User: The target is a BLUF domain-containing protein from Rhodobacterales, possibly just one domain of it: MNGEVKYLLKHLIYSSRPFGFDQNILNGIMITSVNNNKRDQITGALICRSDLYLQYLEGPTESIDETFNKIKHDDRHVEIKVLKEGVHAQRLFPKWAMRDDPVRSWMWSREEVDSGALNSISSSDALNIFKRHSKILLST

The starting design is a 79-residue minibinder: SNMTKEEQIKNLKKALKAHNEFEKEVIEDIKDIKKKIEEAENNPGDKEFLEEILEDYKDRLKTNKKDKKKIIKDLKELQ

Folding the sequences together gives this model.
Amino acid sequence: MNGEVKYLLKHLIYSSRPFGFDQNILNGIMITSVNNNKRDQITGALICRSDLYLQYLEGPTESIDETFNKIKHDDRHVEIKVLKEGVHAQRLFPKWAMRDDPVRSWMWSREEVDSGALNSISSSDALNIFKRHSKILLST
Amino acid sequence: SNMTKEEQIKNLKKALKAHNEFEKEVIEDIKDIKKKIEEAENNPGDKEFLEEILEDYKDRLKTNKKDKKKIIKDLKELQ
């Protein structure tokens, strides 16, 4: 049975903790993500800090599921947690195979993440982070 | 890829719900963008940029409306 749902895109938001963060590792992640996502019709955004990866992925259900399975086995991060999984009518990041976003002051502090802020985040709060993000970066 | 009729109906109802939710969100976003355009009246560059975003969101709403009509038609044909 084909798992595709007509008129729907799957979205997935997850957080994880970097294992051995530096700028060269981030650059490699971004290059690989852009190439693979273009091939697989995935769009999204990645928010990177030395203590936190936060990623939004959207696309065909099979592509998202296969890509997330690879992400779960990637040794460049640990403590992977799905924050939201669902369906959308349209893409939030239609022009971006993977949009890189710098750290923003309106996000959690390092102390808040260390204290477990991600353990209490709701699915709608996680989605709202990327909705706000998509509107700000459309200007650039 | 042979889904049952019941599965097709369930998926179409899920799609309609998602499109209804998107419609509400885009309508609110359009209102917010229009307000920002008014606030940028003395900043021609900012205003022109916001007007481009507004047109994109209007196009998104139009596409969503067309898809909703197709979803409703498909549901009627199965029920």

Where does it sit?

Reply: Its two helices cover the target's N-terminal loop around Y7 and L8, the stretch from V87 to R91, and a helix bearing K131, K135 and S139. All structures and binding effects here are computed, with outcomes taken from an interface score rather than experiments.

User: Each mutant alters the parent sequence, the best binder so far. What do N2W and R60D do?

Reply: They are predicted to diminish binding, and the mutant cannot be placed reliably. The binder's N2, in a loop, has no lasting contact, but R60 in its second helix hydrogen-bonds to target Q90 and the backbone of R91. A short, negative aspartate probably cannot replace that long hydrogen donor.

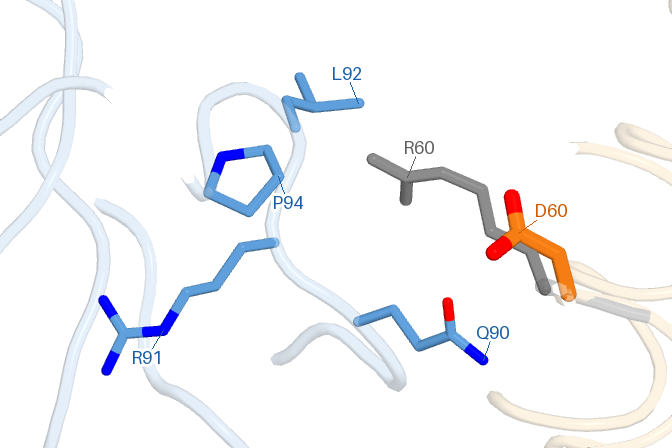
R60D overlaid on the parent's pose near target Q90, R91, L92 and P94, with the old side chain gray, the new orange and target residues blue. The close-ups each come from a single predicted structure, whose polar contacts are dashed; a bond that most other predictions lack is treated as absent in the text.

User: And F22E, D67S, K70I and I71W?

Reply: This mutant is far inferior by the score, with an uncertain pose. The binder's F22, in the first helix, rests against target A89 and Q90, where a charge may be costly to bury. The other three changes all disturb the surroundings of target Y7.

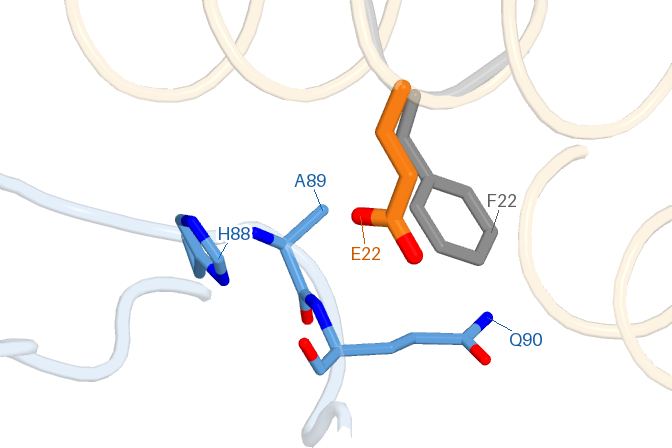
F22E overlaid on the parent's pose beside target H88, A89 and Q90.

User: What about S1I, E7Q, L12F and R60L?

Reply: The mutant is expected to be a weaker binder, and its placement is unclear. Leucine cannot make R60's side-chain hydrogen bond, while phenylalanine might crowd target Y7, which the binder's L12 touches. The other two positions make little contact.

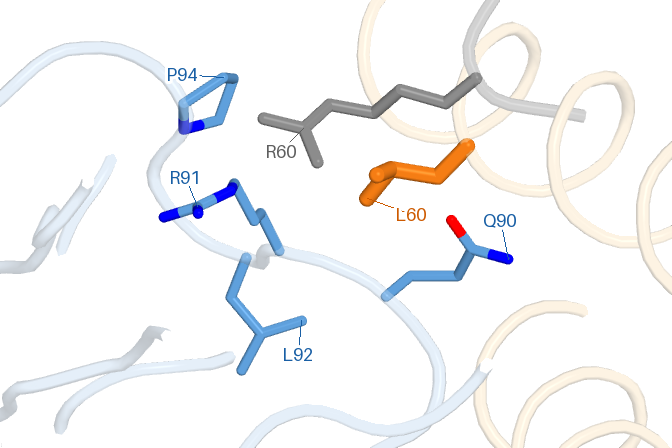
R60L beside target Q90, R91, L92 and P94.

User: How do K14Y and H19V fare?

Reply: Binding is predicted to diminish sharply, with no dependable pose. In the binder's first helix, K14 lies against target L8 and V87, and H19 against Y7 and A89. Valine may fall short of those partners, or tyrosine may fit poorly.

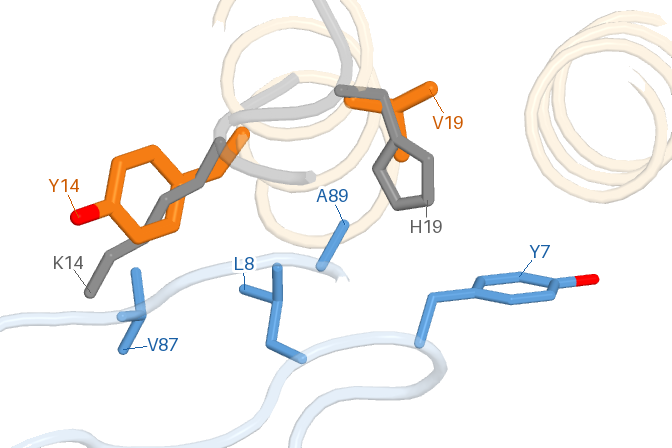
K14Y and H19V near target Y7, L8, V87 and A89.

User: Next, M3Q, L12Q, F49V and I53R?

Reply: A much weaker binder is expected, and its position is unresolved. The binder's M3, L12 and F49 touch target M1, Y7 and S139, respectively. All four changes remove or shrink nonpolar side chains, which could loosen both the interface and the binder's fold.

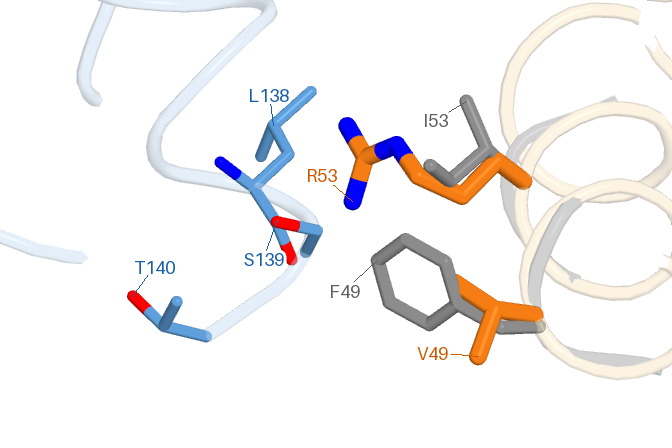
I53R and F49V overlaid on the parent's pose near target L138, S139 and T140.

User: And F49L with E52A?

Reply: The pair is superior by the score and enters the parent sequence. In the binder's second helix, L49 keeps the contact with target S139, while position 52 has no steady partner before or after. Binder D74 loses its salt bridge to target K6, so the contacts don't explain the gain.

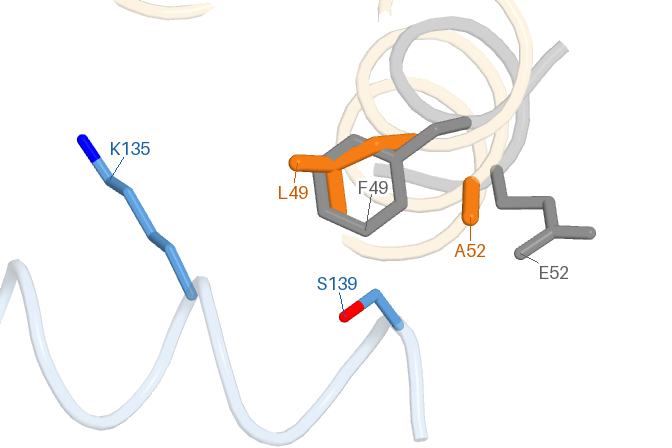
F49L and E52A near target K135 and S139, with the old binder overlaid on the new pose.

User: What happens with F22L, Y57L and R60L?

Reply: They are predicted to diminish binding greatly, leaving the pose in doubt. Leucines replace the binder's rings against target A89, Q90 and K135, and its arginine beside Q90 and R91. Lost surface and lost hydrogen bonding could both contribute.

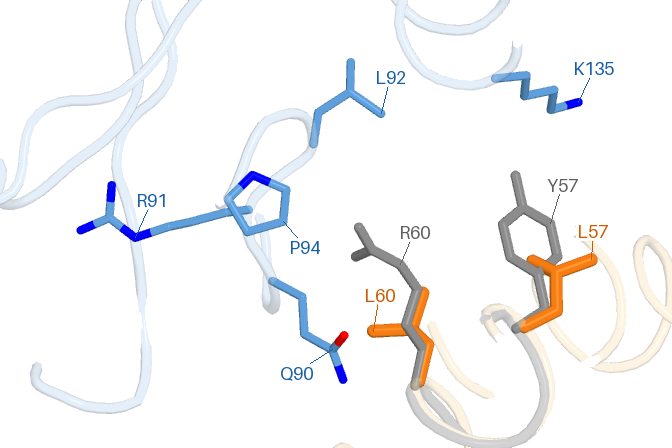
R60L and Y57L overlaid on the parent's pose near target Q90, R91, L92, P94 and K135.

User: Consider M3T, A18K, L49H and N64H.

Reply: By the score this mutant is far inferior, and it has no trustworthy placement. The binder's A18 only grazes target L8 and A89, but a long, charged lysine may not suit that nonpolar spot. Histidine also makes the contact with target S139 more polar. Positions 3 and 64 are peripheral.

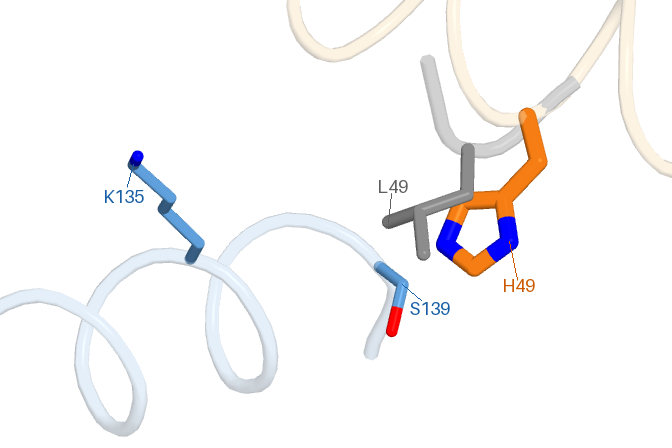
L49H overlaid on the parent's pose near target K135 and S139.

User: And Y57S with R60V?

Reply: This is expected to be a far weaker binder, again of uncertain pose. Both second-helix side chains become much shorter, probably losing the reach that lets Y57 meet target K135 and R60 meet the backbone of target R91.

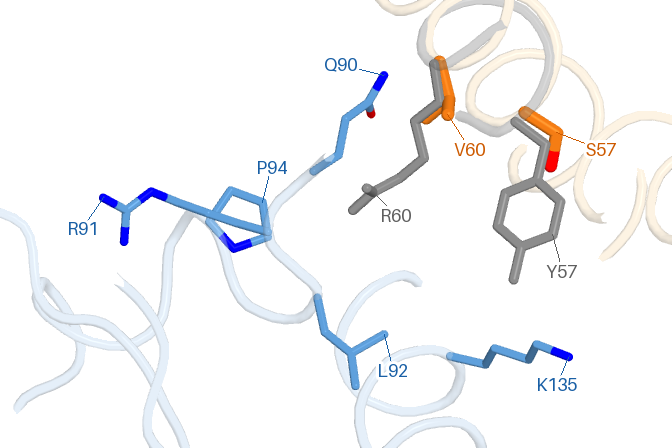
R60V and Y57S overlaid on the parent's pose near target Q90, R91, L92, P94 and K135.

User: How about M3S, F22D, R60S and D74R?

Reply: A large drop in binding is predicted, with no clear arrangement. The binder gives up both its ring and its arginine beside target Q90, and reverses the charge of D74, which hydrogen-bonds to target Y7. Any of these could be responsible.

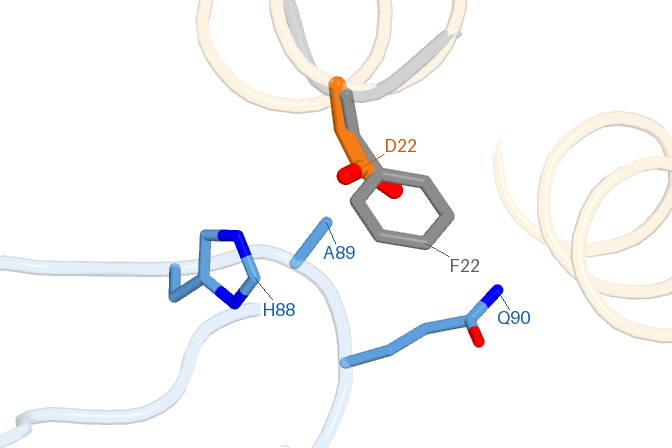
F22D overlaid on the parent's pose beside target H88, A89 and Q90.

User: What of N11T, T63S and I71W?

Reply: The mutant is much inferior by the score and cannot be positioned with confidence. The binder's N11 touches target V5, T63 brushes Q90, and I71 sits against Y7. Tryptophan appears in a second poor mutant, suggesting limited room beside that tyrosine.

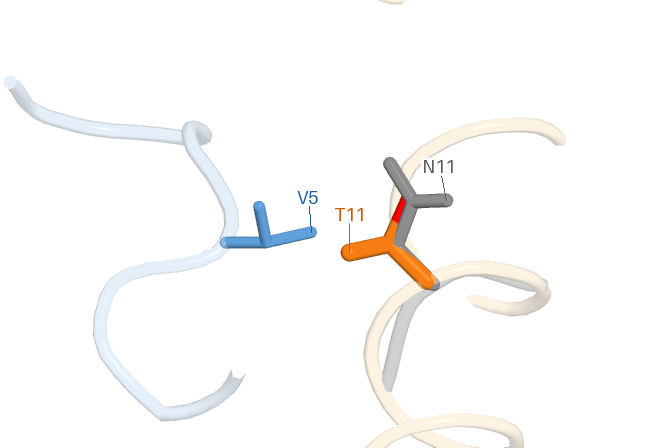
N11T overlaid on the parent's pose beside target V5.

User: And H19F, T63E, K66E and K70E?

Reply: Together they are predicted to diminish binding. The binder's F19 touches target Y7, L8 and A89, where histidine touches only A89, and salt bridges form to target K6 and K135. However, binder K14 loses target L8 and V87, and F22 loses A89. The larger ring may displace its neighbours, though the three added glutamates could also matter.

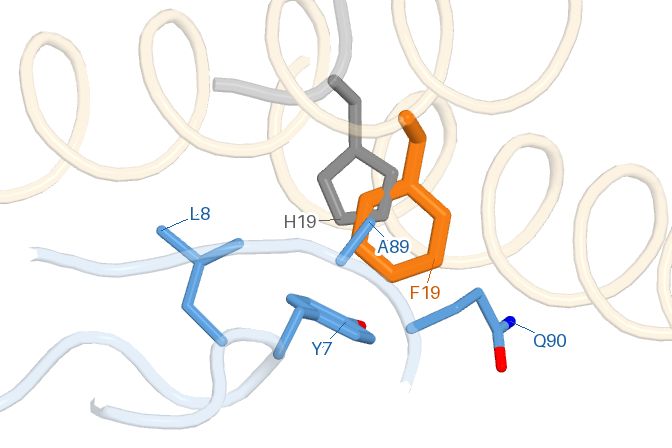
H19F near target Y7, L8, A89 and Q90.

User: What do Q8R, N11Y, L12V and F22Y do?

Reply: They are predicted to boost binding, and all four join the parent sequence. Unlike Q8, the binder's R8 engages the target, forming a salt bridge with E4 and a hydrogen bond to the backbone of V5. Y11 trades a contact with target V5 for packing and backbone hydrogen bonds at Y7 and L8. V12 still touches target Y7, and Y22 adds a hydrogen bond to Q90, although R60 loses some contact there. Loops often leave backbone groups exposed, so pairing with them plausibly helps, but no single change can be credited.

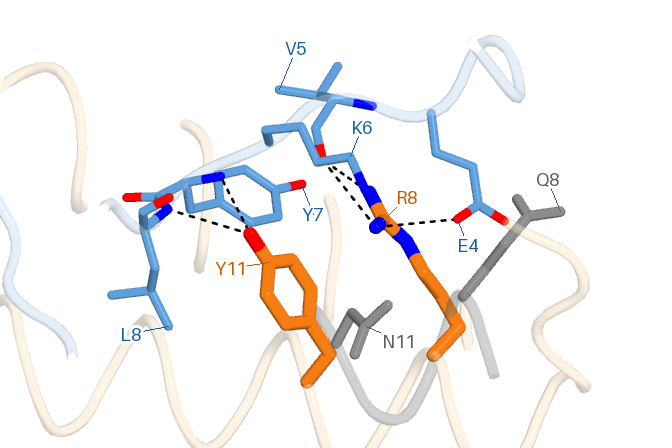
N11Y and Q8R along target E4, V5, K6, Y7 and L8.

User: And A52G with I71F?

Reply: A much weaker binder is expected. F71 still meets target Y7, but binder H19 loses that residue, and R8 loses its hydrogen bond to target V5. The ring may nudge the loop aside, while glycine may destabilize the binder's second helix.

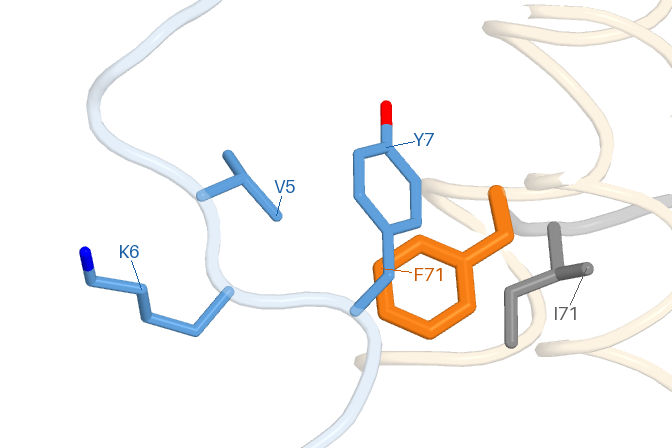
I71F near target V5, K6 and Y7.

User: What about R8H and A15T?

Reply: These are far inferior by the score, with no reliable pose. Histidine is shorter than arginine and mostly neutral, so probably a poor partner for target E4. Threonine adds a branch where the binder's A15 nestles against target Y7 and L8.

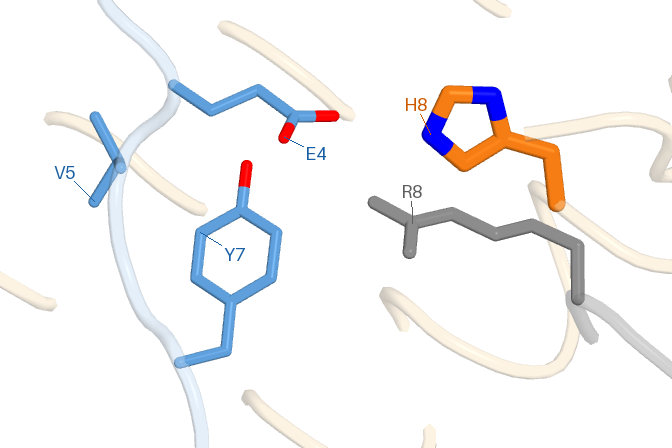
R8H near target E4, V5 and Y7.

User: And R8K with N64S?

Reply: Predicted binding diminishes steeply. The binder's K8 touches target M1 instead of E4 and V5, and H19 loses target Y7. Position 64 makes only faint contact either way. Positive charge alone seems insufficient, perhaps because arginine's forked tip can engage two partners at once.

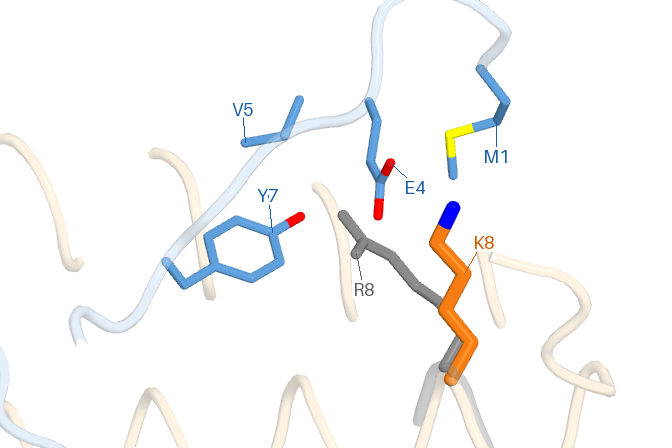
R8K near target M1, E4, V5 and Y7.

User: How do A18V, K70M and D74E fare?

Reply: This mutant is expected to be a stronger binder and becomes the parent sequence. The binder's V18 fits against target L8, H88 and A89, where alanine makes only glancing contact. M70 skims target V5 and Y7, E74 keeps the hydrogen bond to Y7, and R60 regains packing against Q90. Filling a small gap with valine is a plausible cause, though it is not tested alone.

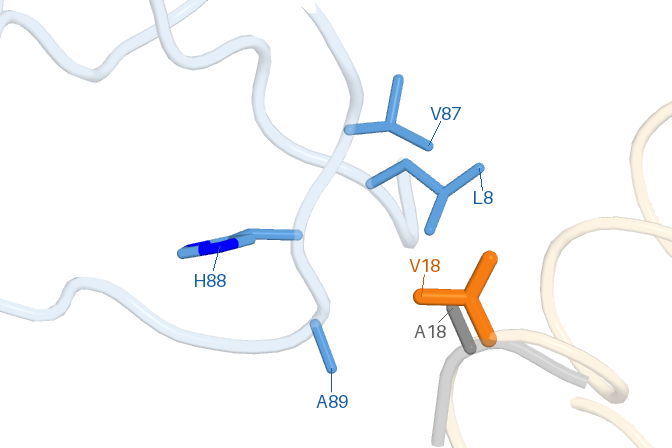
A18V among target L8, V87, H88 and A89.

User: Next, K14S, Y22L, Y57W and R60Y?

Reply: They are predicted to diminish binding greatly, and the binder shifts. Its S14 no longer reaches target L8, L22 exchanges Q90 for H88, and W57 meets K131 instead of K135. Y60 stays beside target Q90 but lacks arginine's hydrogen bonds to the backbone of R91 and L92. Binder V18 also leaves target H88 and A89, suggesting that these positions jointly set the alignment.

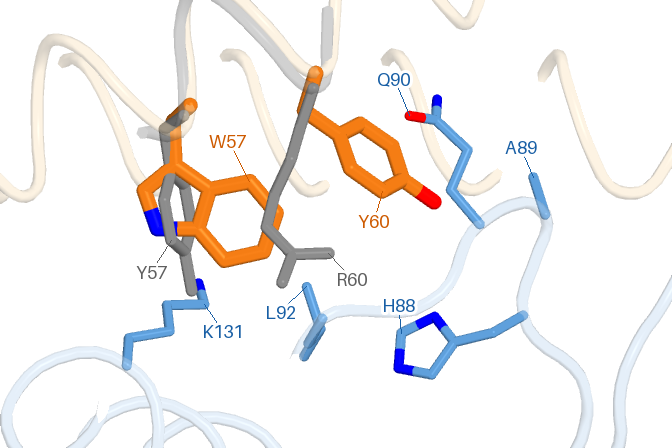
R60Y and Y57W near target H88, A89, Q90, L92 and K131, with the old binder overlaid on the new pose.

User: And Y11F with N64E?

Reply: The score rates this pair far inferior, and the pose is uncertain. Phenylalanine lacks the hydroxyl with which the binder's Y11 presumably bonds to the backbone of target Y7 and L8. Glutamate also brings a charge near target A89 and Q90, so the cause is not isolated.

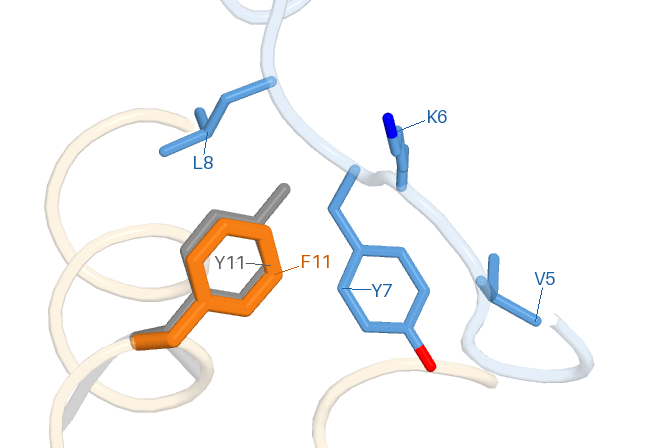
Y11F overlaid on the parent's pose near target V5, K6, Y7 and L8.

User: Which design is best overall?

Reply: The one carrying Q8R, N11Y, L12V, A18V, F22Y, F49L, E52A, K70M and D74E. It is far superior to the start by the score, with a confidently predicted interface.

Its sequence is: SNMTKEERIKYVKKALKVHNEYEKEVIEDIKDIKKKIEEAENNPGDKELLEAILEDYKDRLKTNKKDKKMIIKELKELQ

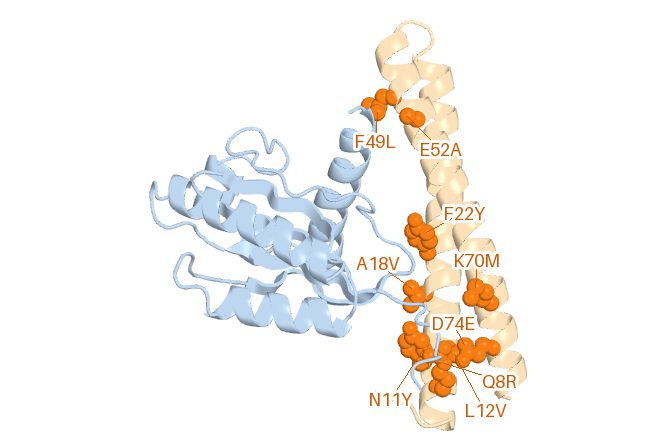
The final complex, with the target pale blue, the binder pale orange and side chains that differ from the start as orange spheres.

User: What does this target want from a binder?

Reply: The predictions favor long side chains that hydrogen-bond to its loop backbones: binder R8 at target V5 and beside E4, Y11 at Y7 and L8, and R60 at R91 and L92. Between them, they favor compact A15 and V18 against target L8, and an aromatic ring at binder position 22 over target A89 and Q90. Binder I71 and an acidic residue at 74 flank target Y7, while L49, I53 and Y57 cover the target's helix from K135 to S139.

They disfavor replacing either arginine, removing Y11's hydroxyl, putting charges at binder positions 18 or 22, and placing large rings at 71. Since every mutant combines several changes, each of these preferences remains an inference.